# Reading a minibinder's interface with a response regulator

The target is a response regulator from Myxococcota, possibly a single domain of the full protein. The binder covers a surface made of a helix near the target's N-terminus, another near its C-terminus, and the loops leading into them. Nonpolar side chains lie there alongside polar and charged ones.

Target sequence: MRILVVEDQDSIRKMIEALVQARGYSVTAVANGAKAIDVATTDPPKLVLLDLMLPGQYDGFEVCRRLRADPTTRSIPVIIISALDDPDSRAKATDAGANAYYTKPFSPIALLKEIERQVGAG

The minibinder has 94 residues and meets this surface with its first and third helices.

Starting sequence: SDLEIIRKAAERLIRLLEEEKESADGDDRELLKQFLHRLRGFKEEVEAEEQDSEDAEEVERLLRGFARLIFELFELFRRRRRRRRRRREEEEEQ

Predicted structure:
Amino acid sequence: MRILVVEDQDSIRKMIEALVQARGYSVTAVANGAKAIDVATTDPPKLVLLDLMLPGQYDGFEVCRRLRADPTTRSIPVIIISALDDPDSRAKATDAGANAYYTKPFSPIALLKEIERQVGAG
Amino acid sequence: SDLEIIRKAAERLIRLLEEEKESADGDDRELLKQFLHRLRGFKEEVEAEEQDSEDAEEVERLLRGFARLIFELFELFRRRRRRRRRRREEEEEQ
Repeated sequence: MRILVVEDQDSIRKMIEALVQARGYSVTAVANGAKAIDVATTDPPKLVLLDLMLPGQYDGFEVCRRLRADPTTRSIPVIIISALDDPDSRAKATDAGANAYYTKPFSPIALLKEIERQVGAG
Repeated sequence: SDLEIIRKAAERLIRLLEEEKESADGDDRELLKQFLHRLRGFKEEVEAEEQDSEDAEEVERLLRGFARLIFELFELFRRRRRRRRRRREEEEEQ
């Protein structure tokens, strides 16, 4: 069972990968939105952990919108992990189609339980 | 179990931080060494409780302790990024 992690900071990306792998998931981790879209459409994951603040052409809101627009990836659960905690960012994430929203720094056990819930809900 | 998950996460984080330490410069290397010492001690506590009866209050204490360690690690990485960004900005002003 594979999780896609989208996070541009190397150390943070590796930390999230380690936490997710500890729960027994396989992980693909990418550093930008364009790669995230490419990986998700080529080899669809069971769930996406998505940072909103990504460099380059596609920020996390746009990544989420594009995943929802494509039939191949439309139904994949998306959990947002973001430093942004304001109501506007949360509303935009919901409008883009995100299933859950966690601010950084997050509770590791709470995040792992949310992943399990989203994947199990099926 | 929650303790098994934290133990495995701590094991993976220890390996990650050992690698980060080997490539880090002096100040970052010392901070990582100190954090590794604390993380290894925490893992031992988890292992001890995992081998015992898994008392509910002790499990909850360890879960909260793990969350604190992750929070501190986020802060450690955030501080490293800010220092590297300031160095680049100073070099660009030259």

All structures and binding effects described here come from calculation, not from experiment. Each step makes one mutation in the running best, initially the starting design, and compares the variant with it.

## Step 1: p.Leu13Lys

The mutation p.Leu13Lys is predicted to destabilize the complex greatly. Leu13, in the binder's first helix, rests against target Met15, whereas the lysine variant cannot be placed reliably. A charged group probably pays a high price for shedding water beside this nonpolar partner. Leucine stays.

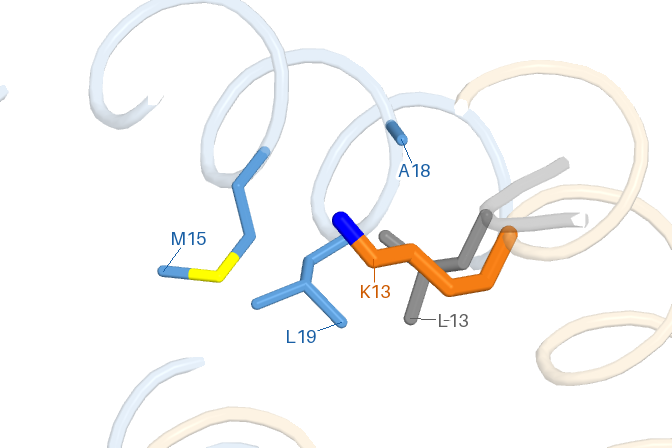
The p.Leu13Lys variant laid onto the earlier pose, with the old side chain in gray, the new one in orange, and target Met15, Ala18 and Leu19 in blue. The close-ups each come from a single predicted structure, whose polar contacts are dashed; the description keeps to bonds found in a majority of the models.

## Step 2: p.Asp2Asn

The calculation disfavors p.Asp2Asn. Near the start of helix 1, binder Asp2 forms a salt bridge with target Lys113. Asparagine has a similar shape but no charge, so the lost attraction is a likely cause, although the variant's own contacts are uncertain. Aspartate is retained.

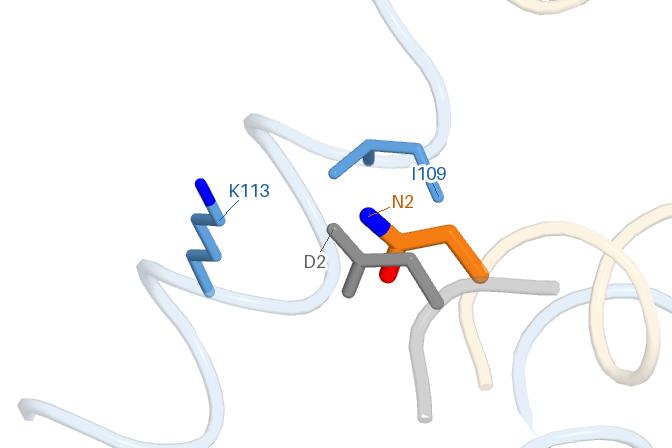
The site of p.Asp2Asn, with target Ile109 and Lys113.

## Step 3: p.Phe77Pro

With p.Phe77Pro, the complex is predicted to be far less stable. Binder Phe77 reaches from helix 3 to target Ser11 and Ile12. Proline removes the aromatic ring and a backbone hydrogen bond donor, which may harm both packing and helix. No dependable binding geometry emerges, and the mutation is dropped.

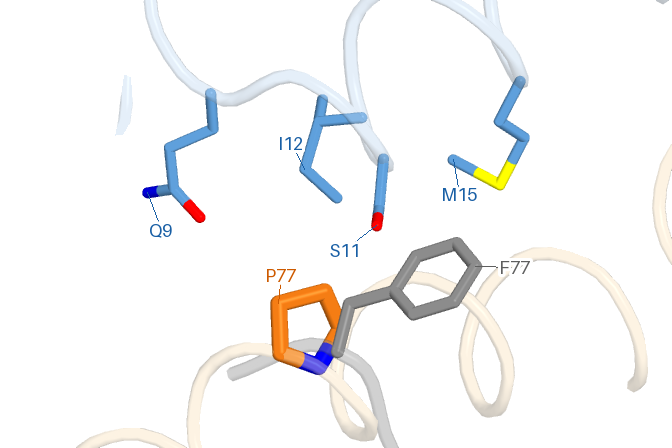
The p.Phe77Pro variant overlaid on the earlier pose, beside target Gln9, Ser11, Ile12 and Met15.

## Step 4: p.Ala67Leu

Introducing p.Ala67Leu is predicted to destabilize the complex. Ala67, in binder helix 3, only grazes target Pro108, and the leucine variant has no well-defined position on the target. A bulky nonpolar group may fit the shape or polarity of this spot poorly. The running best is unchanged.

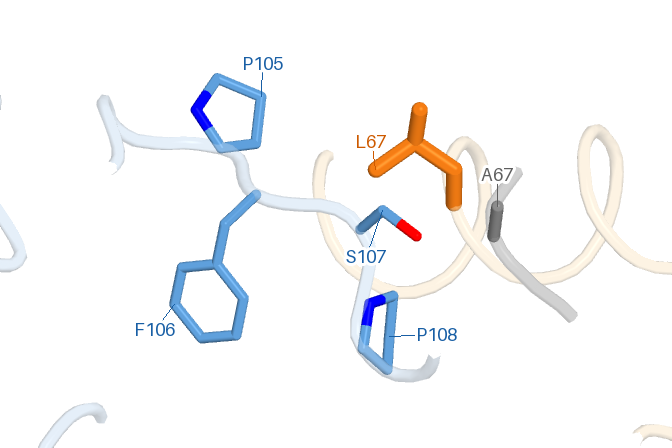
A view of p.Ala67Leu with target Pro105, Phe106, Ser107 and Pro108.

## Step 5: p.Glu20Arg

The charge reversal p.Glu20Arg is disfavored by the calculation. Glu20, in binder helix 1, makes only marginal contact with target Ser11 and Lys14. Charges act over a distance, so arginine may be repelled by that lysine, but the variant's placement is too uncertain to confirm this. Glutamate remains.

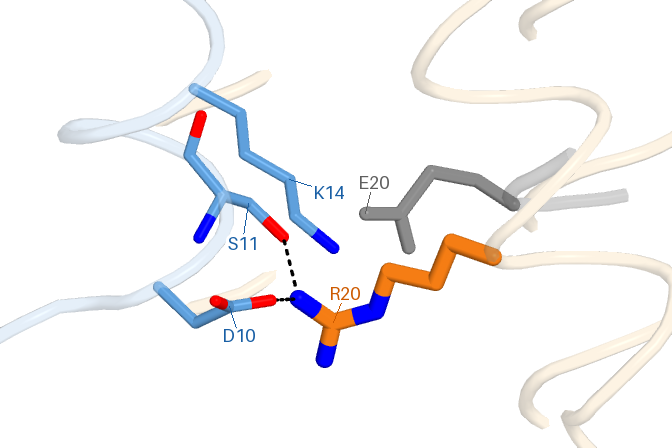
Target Asp10, Ser11 and Lys14 around p.Glu20Arg.

## Step 6: p.Leu73Met

For p.Leu73Met, the prediction is a large loss of complex stability. Binder Leu73 lies against target Met15 from helix 3; the variant yields no trustworthy arrangement. Methionine is also nonpolar, so leucine's branched shape may matter, though the contacts do not explain so large an effect. Leucine is kept.

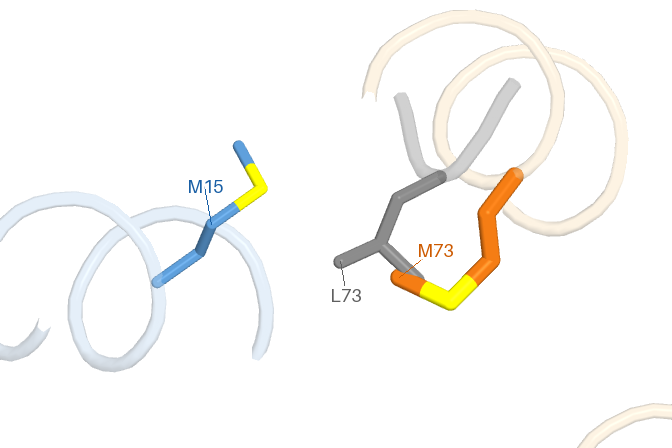
The p.Leu73Met variant superimposed on the earlier pose, next to target Met15.

## Step 7: p.Phe77His

The mutation p.Phe77His is disfavored. How histidine would meet target Ser11 and Ile12, the partners of binder Phe77, is unresolved. It keeps a flat ring and an ordinary backbone, perhaps explaining why it costs less than proline, but it is smaller and more polar than phenylalanine. It is not adopted.

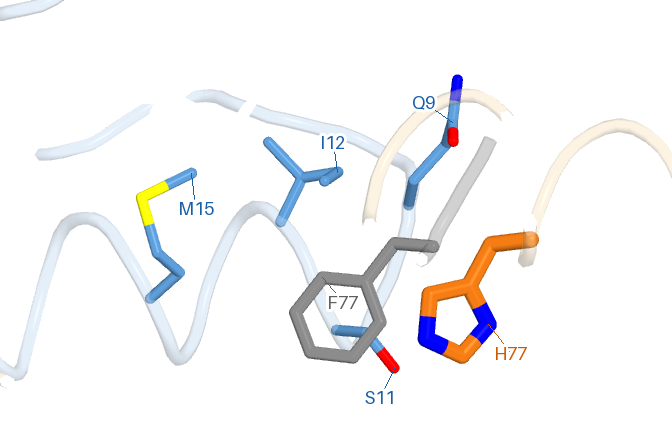
A close-up of p.Phe77His with target Gln9, Ser11, Ile12 and Met15.

## Step 8: p.Arg12Val

Making p.Arg12Val lowers the predicted stability of the complex. Arg12, in binder helix 1, lies along target Ala18, Gln21 and Ala22 and hydrogen-bonds to Gln21. The variant is not placed with confidence, but short, nonpolar valine presumably supplies neither that reach nor that bond. Arginine stays.

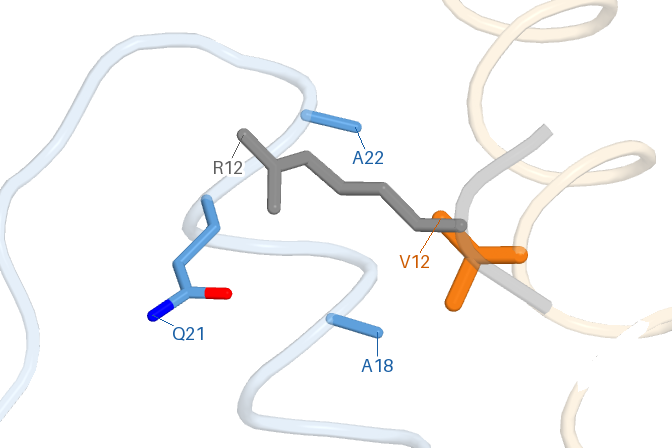
The site of p.Arg12Val, with target Ala18, Gln21 and Ala22.

## Step 9: p.Phe66Pro

The mutation p.Phe66Pro is strongly disfavored by the calculation. Binder Phe66 sits against target Leu19 and Pro108, spanning the two target helices. Proline probably forfeits this packing and distorts binder helix 3 as well. No credible pose results, and the running best stands.

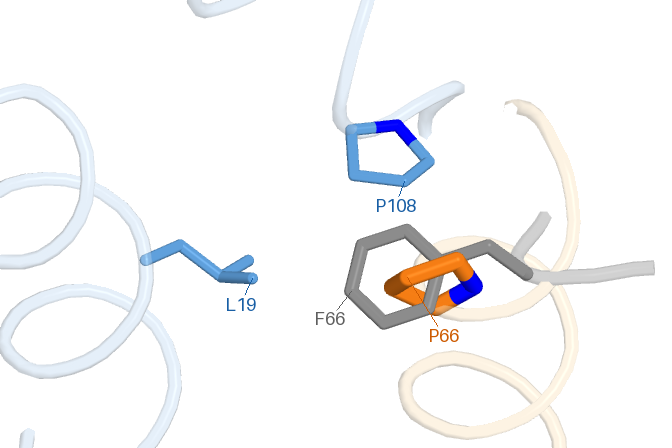
The p.Phe66Pro variant laid onto the earlier pose, near target Leu19 and Pro108.

## Step 10: p.Ile70Leu

The isomer swap p.Ile70Leu is predicted to destabilize the complex. Ile70, in binder helix 3, fits against target Met15 and Pro108, while leucine's contacts cannot be assigned reliably. The two residues differ only in where they branch, which suggests that shape matters here. Isoleucine is retained.

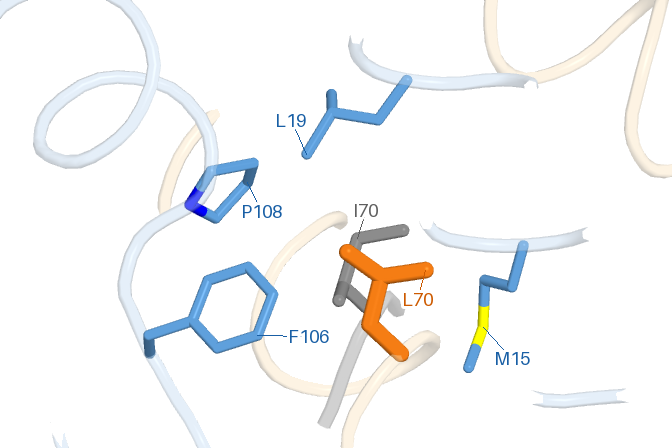
Target Met15, Leu19, Phe106 and Pro108 around p.Ile70Leu.

## Step 11: p.Phe66Gln

With p.Phe66Gln, predicted stability falls steeply, and the binder's placement becomes uncertain. Glutamine, unlike proline, is comfortable in a helix. What both replacements lack is the large nonpolar ring against target Leu19 and Pro108, so that packing is the likely common loss. The binder keeps Phe66.

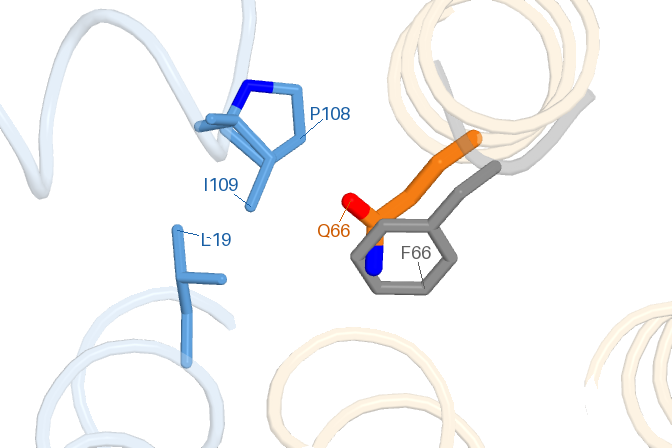
A view of p.Phe66Gln with target Leu19, Pro108 and Ile109.

## Step 12: p.Ile70Thr

The mutation p.Ile70Thr is heavily disfavored and is discarded. Threonine branches where isoleucine does, but is shorter and would bring a hydroxyl toward target Met15 and Pro108. With no reliable pose for either replacement, the inference is that this position needs nonpolar bulk as well as a particular shape.

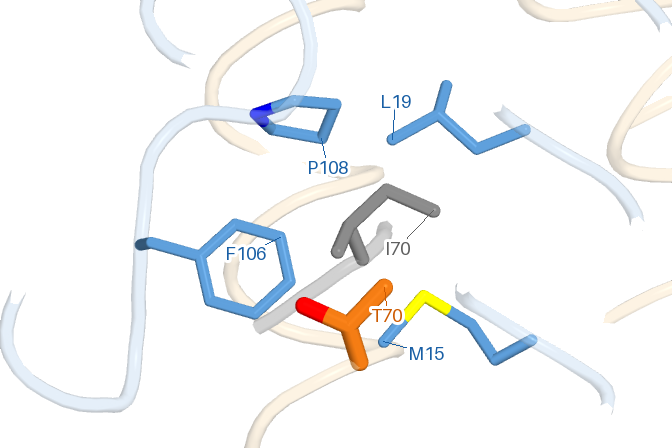
A close-up of p.Ile70Thr with target Met15, Leu19, Phe106 and Pro108.

## Step 13: p.Arg80His

Introducing p.Arg80His is predicted to destabilize the complex severely. Arg80, in binder helix 3, merely brushes target Ser11, and the variant has no settled geometry, so the contacts leave the size of the loss unexplained. Histidine's shorter reach or lower helix propensity might contribute. Arginine remains.

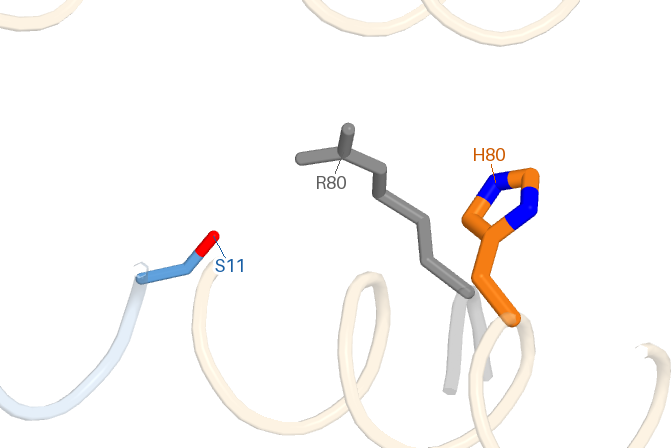
The p.Arg80His variant overlaid on the earlier pose, beside target Ser11.

## Step 14: p.Leu13Phe

The mutation p.Leu13Phe is disfavored by the calculation. Whether the ring can preserve leucine's contact with target Met15 is unclear, since the variant cannot be positioned dependably. Staying nonpolar may make it less costly than lysine, but the larger, rigid side chain probably fits poorly. The starting design is still the running best.

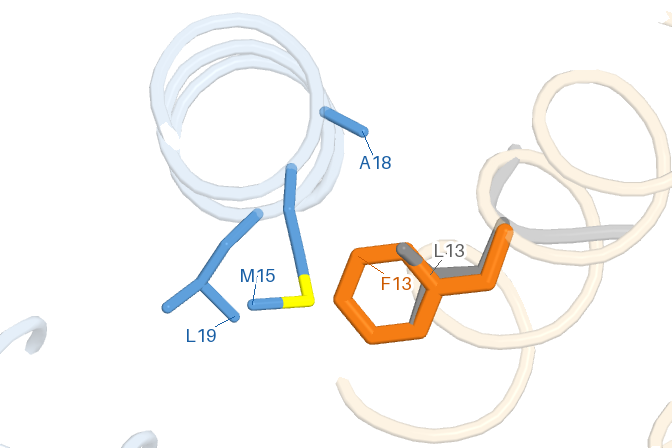
The site of p.Leu13Phe, with target Met15, Ala18 and Leu19.

## Step 15: p.Arg81Lys

The mutation p.Arg81Lys is predicted to stabilize the complex. Arg81, in binder helix 3, forms a salt bridge with target Asp8 and leans on Gln9. Lysine keeps the Gln9 contact and the positive charge but loses the bridge, so the contacts do not account for the gain. This variant becomes the running best.

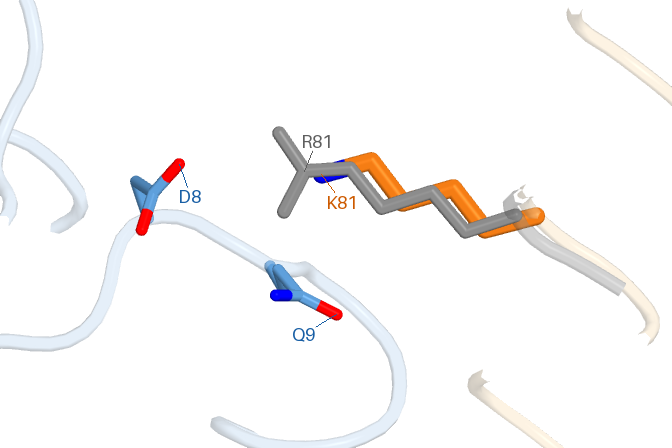
Target Asp8 and Gln9 beside p.Arg81Lys.

## Step 16: p.Ala67Asp

Added to the Lys81 design, p.Ala67Asp is strongly favored by the calculation. Where alanine scarcely reaches target Pro108, aspartate rests against target Ser107 and hydrogen-bonds to it. Farther along helix 3, binder Arg80 gains a hydrogen bond to target Ser11.

Target Ser107 lies just before a helix begins, a setting that often suits a negative charge. This and the new bond to it may explain why aspartate helps where leucine does not. The running best now carries both Asp67 and Lys81.

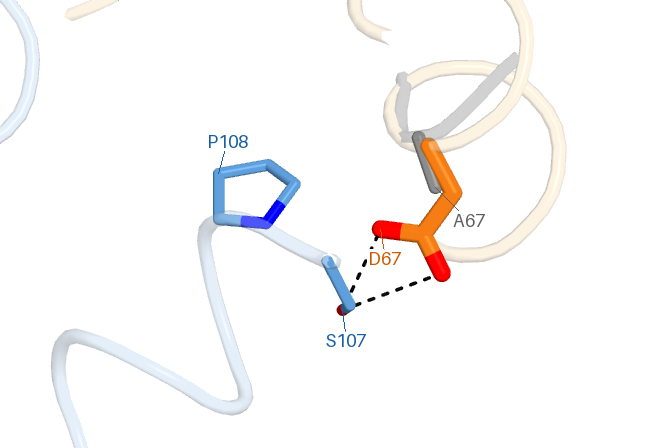
A view of p.Ala67Asp with target Ser107 and Pro108.

## Step 17: p.Leu13Arg

In this new background, p.Leu13Arg is predicted to destabilize the complex greatly. Binder Leu13 still contacts target Met15, whereas the arginine variant finds no convincing arrangement. As with lysine, a long, charged side chain seems ill suited to this nonpolar patch. Leucine is kept.

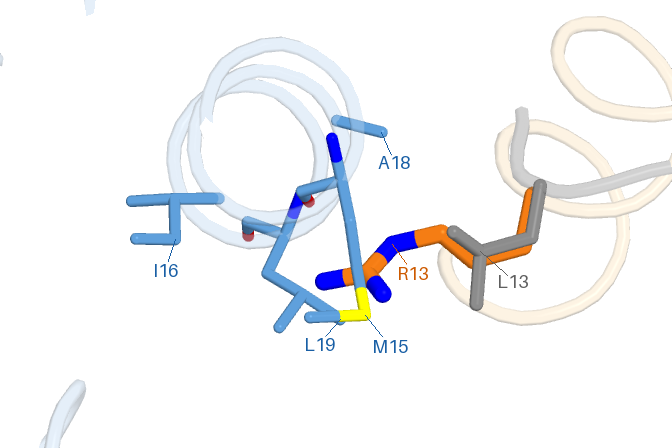
The p.Leu13Arg variant superimposed on the earlier pose, with target Met15, Ile16, Ala18 and Leu19.

## The resulting design

The best design overall combines p.Arg81Lys and p.Ala67Asp. It is strongly favored over the start, and its interface is predicted with confidence.

Final sequence: SDLEIIRKAAERLIRLLEEEKESADGDDRELLKQFLHRLRGFKEEVEAEEQDSEDAEEVERLLRGFDRLIFELFELFRRRKRRRRRRREEEEEQ

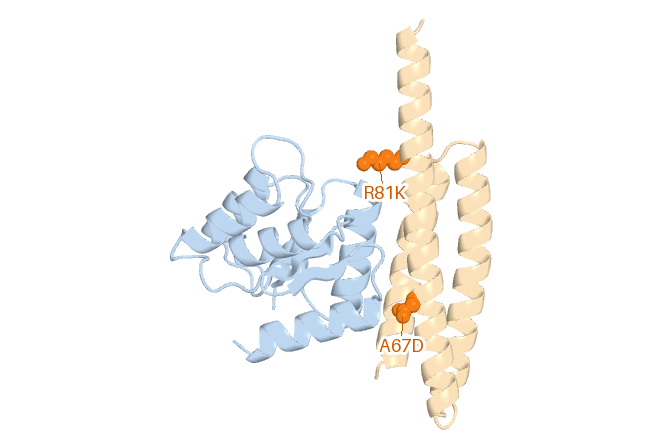
The whole final complex, with the target in pale blue, the binder in pale orange, and the side chains from p.Ala67Asp and p.Arg81Lys as orange spheres.

## What this target wants from a binder

The predictions favor a closely fitted nonpolar center: binder Leu13 and Leu73 against target Met15, Phe66 against target Leu19 and Pro108, Ile70 against that same proline, and Phe77 over target Ser11, Ile12 and Met15. Binder Leu16, Leu63, Phe71 and Phe74 also pack at the modelled interface, but go untested.

Around that center, the calculation prefers polar side chains. Binder Asp2 pairs with target Lys113, binder Arg12 with target Gln21, and binder Asp67 with target Ser107. Binder Glu20 and Arg80 both hydrogen-bond to target Ser11 in the final model, and lysine is preferred to arginine at binder position 81.

The changes the predictions most disfavor in the binder are a positive charge at position 13, proline at 66 or 77, polar replacements at 66 or 70, methionine at 73 and histidine at 80. Even swaps between nonpolar residues are disfavored at 13, 70 and 73, suggesting that this surface selects for side-chain shape as well as hydrophobicity.